Redesigning a Minibinder Against a DUF4136 Domain-Containing Protein, One Residue at a Time

The target was a bacterial DUF4136 domain-containing protein, possibly one domain of a longer chain: MHLRLWLAAWVLLAATSCAPPPEPVPYAAGTRPASALGLVRVTWDRGTRPDAFCMPDIGEDIDYHLRLGLKQRGYQVTRVSVPPLDNSFAPDPVAGWSPEQLFHQAPGIDRILRVRVVEYLDASLCDTDRNGGASRSLDITAEAEVFDRYRPEPVWHTRQRCSVLAGSPSETVRLCVTDLTHAIWQRLPRATD
The starting minibinder, and so the first baseline, was: SYEEAERKFRRDLRKSIRQAREALKDGDLSRRERRQIEKKLKRYLKFQKMTFDEWLRFRNGLR

Modelled complex:
């Protein structure tokens, strides 16, 4: 077993970054290998809605970075067709869907990743008032789950958070989205493993 | 185009204002939810008073 060599390699790679990458979270015991993965657009629990004018792309940015990271993990990513979010003041209808409802929209896909935003807190990202010129902050907490079509419970789960304080709203959003999505997909096992 | 972007901005803003006002009629809103909607509505009413050039400059400042 070469676990010590693996750890040494990770330490050498991290010598330029200060922290080792987290270890992946394994799928539940008995989970079959699969490279095809359905991706649901990020969903927003009640009270977590982004502002449609100030951060109109944050959900699309999350989806984009997740798709890229999943491909880096060896997955063939297919979008699960669900209603778009077009009213920032109404509940996200997809946030309450069951895995059965999601799989109904994804014929031929046996595994789906869903990311739910469960907390969204911002300060000064959309202030029109220069008196709110303090640093821009964004905190996003998300629950990510992988469902298998033939299992009743998630076969994988992580809860991740970004917390960013930056000098501009766009930089704050970009860093938080990058950190959050990276934290999620880094923990996903490689598709071949 | 610029003109299409302005029409979209005005249309989307009117829609968001209507949706915010309609959401405030919900008797089941918590105090926190109500404050969040009212804050967004106040902001959108400020956007409505902007010219499209003013709003573009504000939006570019968010970047």
């Amino acid at each position: 077993m070469h676990l010590r060599l693996w750890l040494a390699a990770w330490v050498l790679l991290a010598a330029t970054s200060c922290a080792p990458p987290p270890e992946p979270v394994p799928y539940a015991a008995g989970t079959r290998p699969a490279s095809a993965l359905g991706l649901v657009r990020v969903t927003w629990d009640r009270g977590t809605r982004p502002d449609a004018f100030c951060m109109p792309d944050i959900g699309e940015d999350i989806d984009y970075h997740l798709r890229l990271g999943l491909k880096q993990r060896g997955y063939q990513v297919t979008r699960v067709s669900v209603p778009p979010l077009d009213n920032s003041f109404a509940p996200d209808p997809v946030a309450g869907w069951s895995p059965e409802q999601l799989f109904h929209q994804a014929p031929g896909i046996d595994r789906i990743l869903r990311v739910r935003v469960v907390e969204y807190l911002d300060a000064s990202l959309c202030d029109t008032d220069r008196n709110g010129g303090a640093s821009r902050s964004l905190d996003i907490t998300a629950e990510a789950e992988v469902f298998d079509r033939y299992r009743p419970e998630p076969v994988w789960h992580t809860r991740q958070r970004c917390s960013v304080l930056a000098g501009s709203p766009s930089e704050t959003v970009r860093l938080c989205v990058t950190d959050l999505t990276h934290a999620i997909w880094q923990r996903l096992p490689r598709a071949t493993d | 185009s610029y003109e299409e972007a302005e029409r979209k901005f005005r249309r989307d803003l009117r829609k968001s204002i209507r949706q915010a006002r309609e959401a405030l009629k919900d008797g089941d809103l918590s105090r926190r939810e109500r404050r969040q909607i009212e804050k967004k509505l106040k902001r959108y009413l400020k956007f409505q008073k902007m010219t499209f050039d003013e709003w573009l400059r504000f939006r570019n400042g968010l970047r």
Nothing here was measured: the structures were computed, and the effect of each sequence change was inferred from how a structure prediction model rated the interface.

1. The first mutant carried Y44->F, in helix 2 of the binder, and its modelled interaction with the target got weaker. In the baseline, Y44 hydrogen-bonded to the target's D51 and packed against D51, F53 and F89. With F44, the model no longer placed this residue confidently, so there were no new contacts to read. Phenylalanine keeps the aromatic ring but lacks the hydroxyl, so the lost hydrogen bond to D51 is the likely reason. Y44 stayed.

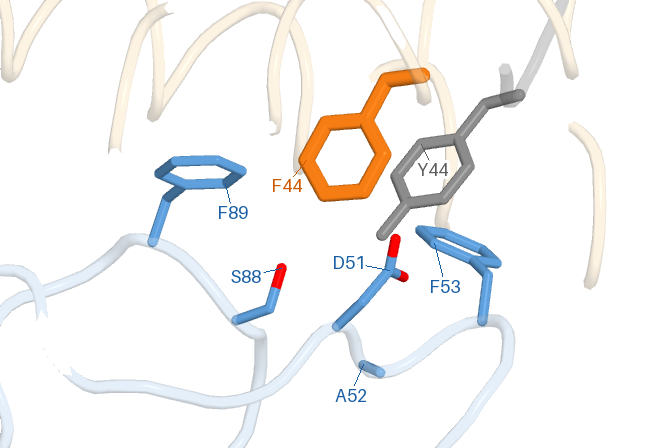
Y44->F in close-up, with the old side chain in gray, the new one in orange and the target's D51, A52, F53, S88 and F89 in blue. Each close-up shows one of several predicted models, with close polar atoms joined by dashes; some don't hold up in repeat predictions, and the text doesn't count them.

2. Next came L13->F, in helix 1 of the binder, and the predicted effect was negative. L13 had packed on the target's F53, a hydrophobic contact. F13 is hydrophobic too, but the model gave it no reliable position. Perhaps the larger, flat ring did not fit where leucine had; the contacts cannot confirm that. The baseline was unchanged.

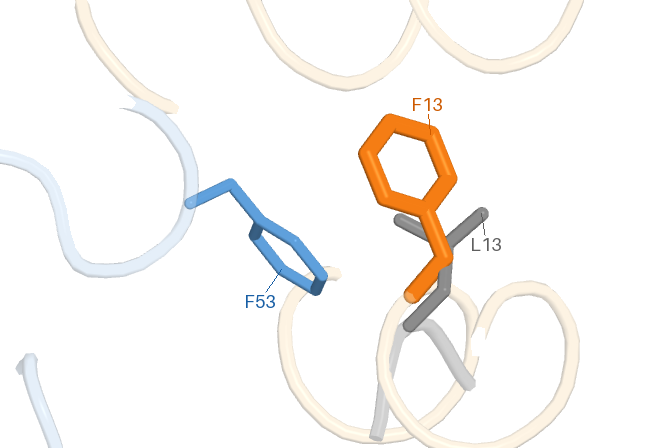
L13->F in close-up, with the target's F53.

3. The replacement Q19->F, also in helix 1, was predicted to be harmless: the mutant rated about level with the baseline. Q19 had packed on the target's N87, whereas F19 packed on the target's A90 and P91, and the whole binder shifted in its modelled pose. Binder residue D12 gained packing on N87 and S88 but came close to D86, a like charge. Contacts made by R43, F47 and L62 were lost. The gains and losses plausibly offset each other. With no clear advantage, F19 was not carried forward.

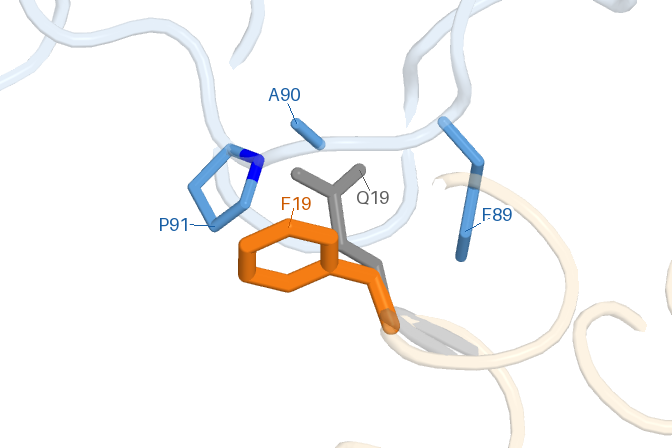
Q19->F in close-up, with the old binder laid onto the new pose and the target's F89, A90 and P91.

4. K40->R, in helix 2, gave a predicted gain. K40 had only packed on the target's F89. R40 kept that contact, added packing on D51, and its side chain hydrogen-bonded to the backbone of the target's R49 and P50. Elsewhere, binder Q19 picked up packing on F89. Both residues are positively charged, but arginine's larger head group can form more hydrogen bonds at once, which probably explains the gain. R40 was carried forward into a new baseline.

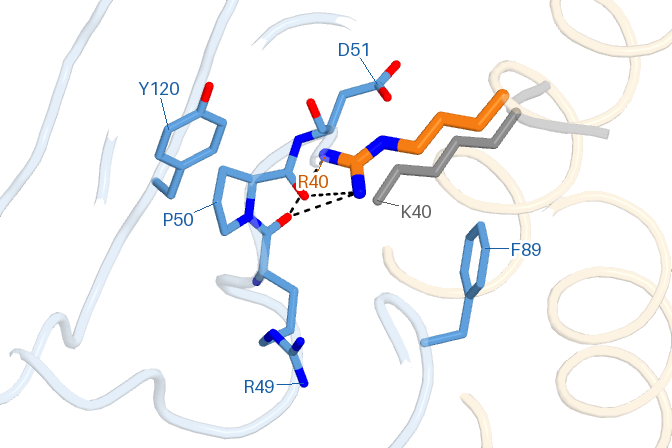
K40->R in close-up, with the target's R49, P50, D51, F89 and Y120.

5. E33->R, in helix 2, was predicted to be very harmful, with a large drop against the new baseline. E33 had formed a salt bridge with the target's R46 and packed against it. R33 did neither, and only grazed the target's G47; Q19 also lost its packing on F89. The likely reason is charge: an attraction to R46 was exchanged for a repulsion. E33 was kept.

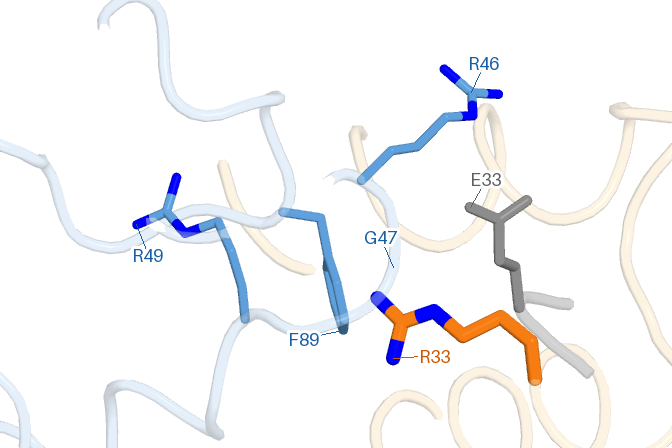
E33->R in close-up, with the target's R46, G47, R49 and F89.

6. The mutant with L62->F, in helix 3, was predicted to bind worse, although it made more contacts. L62 had packed on the target's P169 and shared a backbone-to-backbone hydrogen bond with S170. F62 kept both and added packing on C54, L125 and C126, while R40 gained packing on P50. The contact list therefore does not explain the loss. Strain from fitting a bulkier side chain is one possibility, no more than that. L62 remained in the baseline.

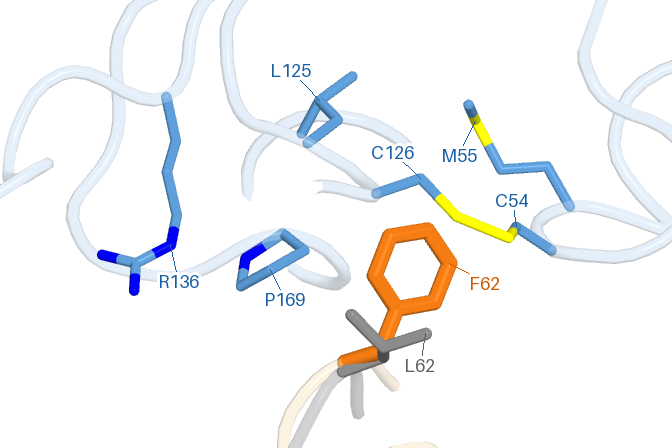
L62->F in close-up, with the target's C54, M55, L125, C126, R136 and P169.

7. With L29->I, in the loop between helices 1 and 2, the modelled interaction got weaker again. Leucine and isoleucine are equally hydrophobic and the same size, and each made only a glancing contact with the target's R46. Nothing at the interface accounts for the result. Isoleucine branches closer to the backbone, so an effect on the binder's own loop is conceivable, but it was not seen directly. L29 stayed.

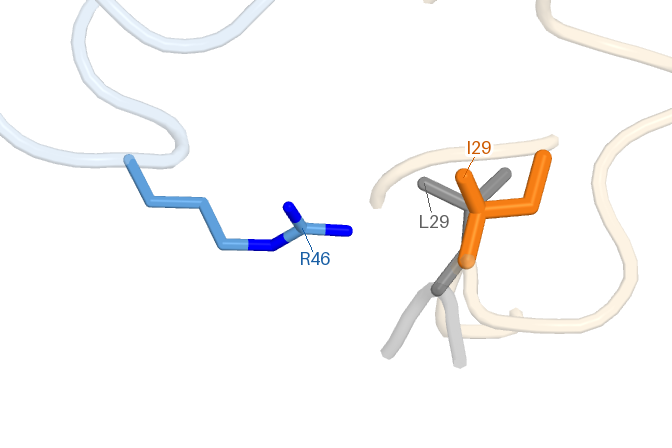
L29->I in close-up, with the target's R46.

8. F47->N, in helix 2, left the prediction essentially where it was. F47 had packed on the target's F53, C54, C126 and T128; N47 gave up that packing for a hydrogen bond to T128. The pose shifted, and L62 lost its contacts with P169 and S170. In return, Q19 hydrogen-bonded to the backbone of S88, K46 packed on D129, and M50 packed on T128. Polar contacts may have made up for the lost hydrophobic ones. F47 was retained, as the swap offered no clear gain.

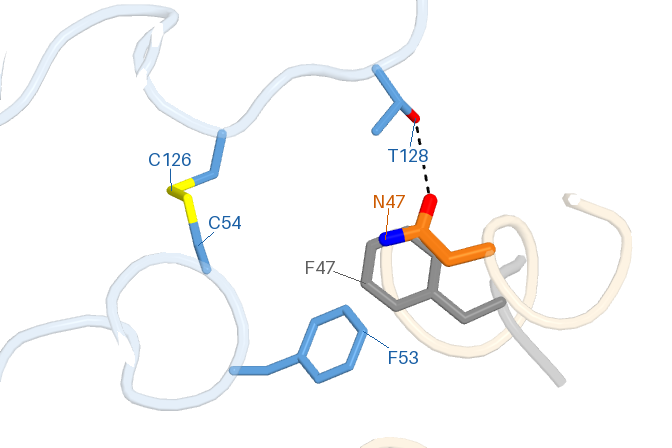
F47->N in close-up, with the target's F53, C54, C126 and T128.

9. A predicted loss followed from W55->A, in helix 3. W55 had packed its large aromatic side chain on the target's F53, while A55 made no steady contact with the target. Two contacts appeared elsewhere, a hydrogen bond from the backbone of D28 to R46 and packing of M50 on T128, but they did not rescue the mutant. Alanine is probably just too small to replace the contact with F53. The baseline kept W55.

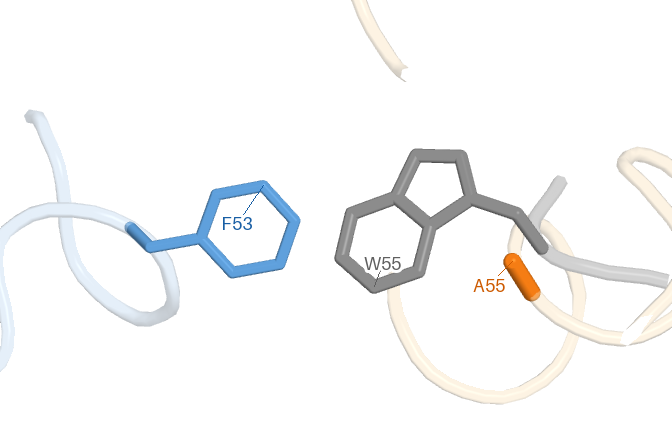
W55->A in close-up, with the target's F53.

10. I37->M, in helix 2, was predicted to be neither helpful nor harmful. Both side chains are hydrophobic, and both packed on the target's F89, which fits the flat result. Nearby, S16 gained a hydrogen bond to the backbone of N87, and Q19 exchanged its packing on F89 for hydrogen bonds to S88 and to the backbone of F89. I37 was kept.

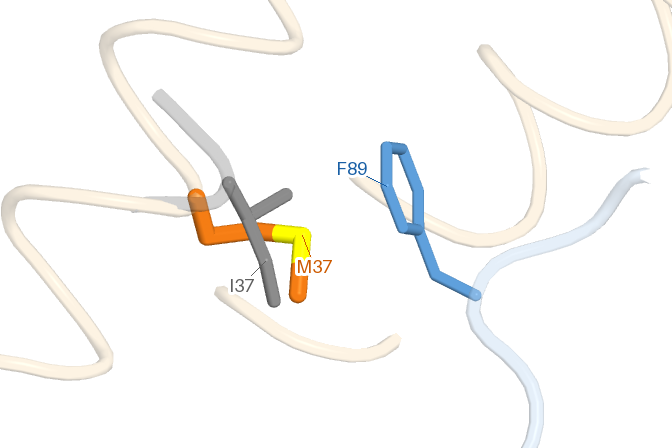
I37->M in close-up, with the target's F89.

11. The R43->Y mutant, changed in helix 2, was predicted to bind worse. R43 had formed a salt bridge with the target's D51, hydrogen-bonded to the backbone of C126 and packed on C126. Y43 still packed on C126, and on D127 as well, but the salt bridge and the hydrogen bond were gone. New contacts from M50 to T128 and from R63 to D57 did not make up the difference. Tyrosine carries no positive charge to pair with D51, the likeliest cause. R43 stayed.

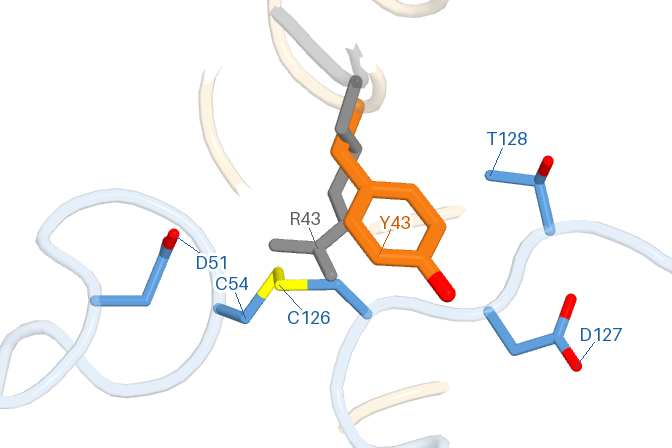
R43->Y in close-up, with the target's D51, C54, C126, D127 and T128.

12. For Q36->E, in helix 2, the predicted effect was positive. The direct contacts hardly show why: Q36 had only brushed the target's G47 and R49, and E36 made no steady contact at all. Elsewhere, the backbone of R63 gained a hydrogen bond to R130, while Q19 lost its packing on F89. A negative charge near the target's R49 could help at longer range, but that is a tentative reading. E36 joined R40 in the baseline.

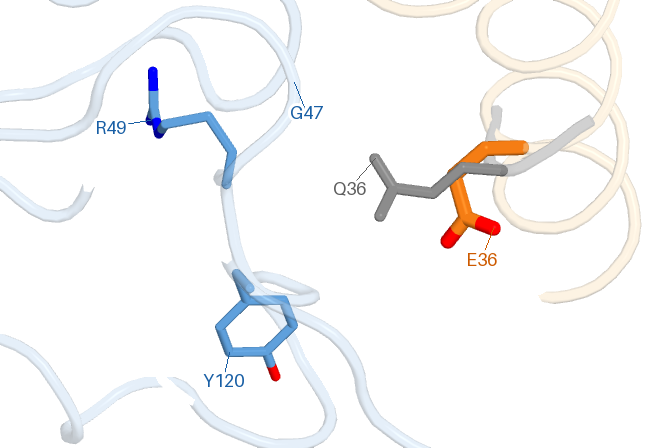
Q36->E in close-up, with the target's G47, R49 and Y120.

13. F58->Q, in helix 3, was predicted to be harmful. F58 had packed on the target's T128; Q58 did the same and added a hydrogen bond to it. Further off, L62 lost its packing on C54 and C126, and S16 its packing on F53, while Q19 and F47 gained some contacts. Losing a hydrophobic ring may have cost more than the new hydrogen bond returned. F58 was kept.

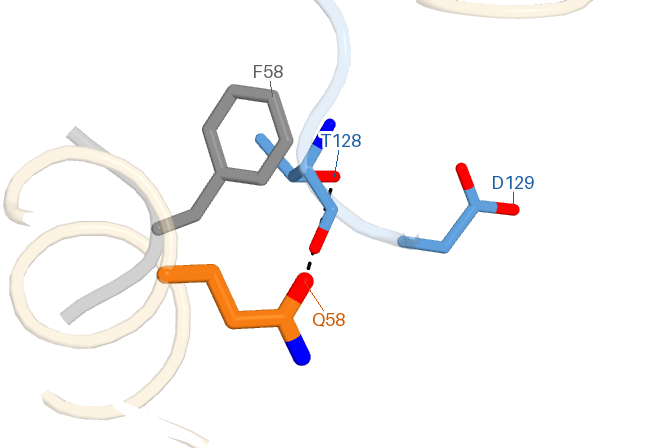
F58->Q in close-up, with the old binder laid onto the new pose and the target's T128 and D129.

14. Position 44 came up again with Y44->T, and this time the predicted loss was large. The baseline's Y44 still hydrogen-bonded to D51 and packed on D51, F53 and F89. T44 could not be placed with confidence. Threonine has a hydroxyl but is much smaller and has no ring, so the hydroxyl alone was probably not enough. Y44 remained.

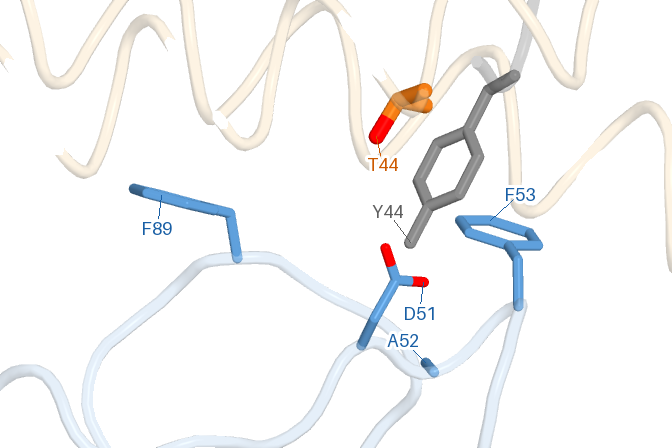
Y44->T in close-up, with the target's D51, A52, F53 and F89.

15. A20->M, in helix 1, made the modelled interaction weaker. Both A20 and M20 packed on the target's F89. Around them, however, K15 and Q19 lost their hydrogen bonds to the backbone of D86, and S16 lost its packing on F53; D12, Q19 and F47 gained contacts with N87, S88 and C54. The longer side chain may have disturbed its neighbours. A20 was kept.

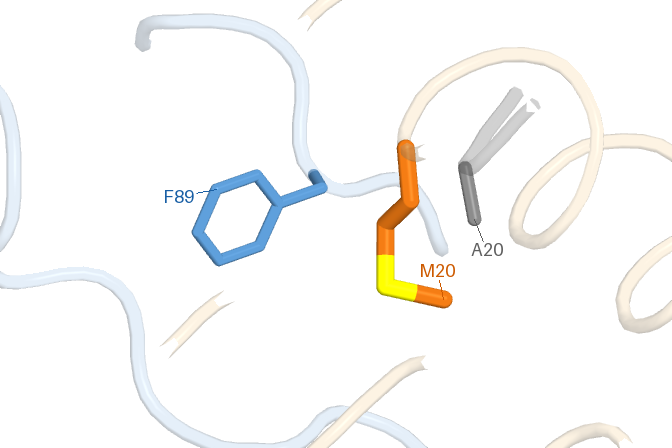
A20->M in close-up, with the target's F89.

The best design overall was therefore the baseline carrying K40->R and Q36->E, predicted to bind far better than the starting minibinder: SYEEAERKFRRDLRKSIRQAREALKDGDLSRRERREIEKRLKRYLKFQKMTFDEWLRFRNGLR

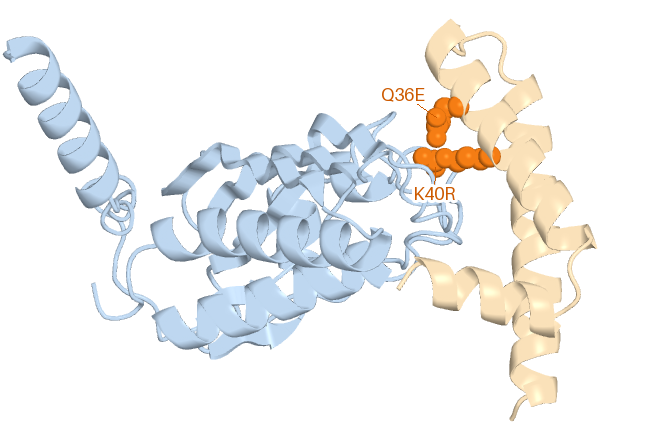
The whole final complex, with the target in pale blue, the binder in pale orange and the side chains that differ from the start as orange spheres.

Taken together, the predictions favored a binder that matched the target's charges around a hydrophobic center. Helix 2 carried much of this. Position 44 wanted tyrosine, with both its ring and its hydroxyl, against D51, F53 and F89. Position 43 wanted arginine to pair with D51, position 33 an acidic residue facing R46, and position 40 an arginine reaching the backbone of R49 and P50. Glutamate was favored over glutamine at position 36, for reasons the contacts leave open.

Around the target's F53, the predictions favored leucine at position 13 and a large aromatic at 55. Phenylalanine suited position 58, beside T128, better than glutamine did. Leucine was preferred at 62, near P169 and S170, and at 29, though neither preference was explained by contacts. Alanine, a small residue, was favored at 20. Positions 19, 37 and 47 tolerated the single replacement tried at each, two of them with a shifted pose.

What the predictions advised against was placing a positive charge opposite R46, removing the positive charge that pairs with D51, trimming the aromatic side chain at 55, and assuming that more bulk or more contacts must mean a better binder.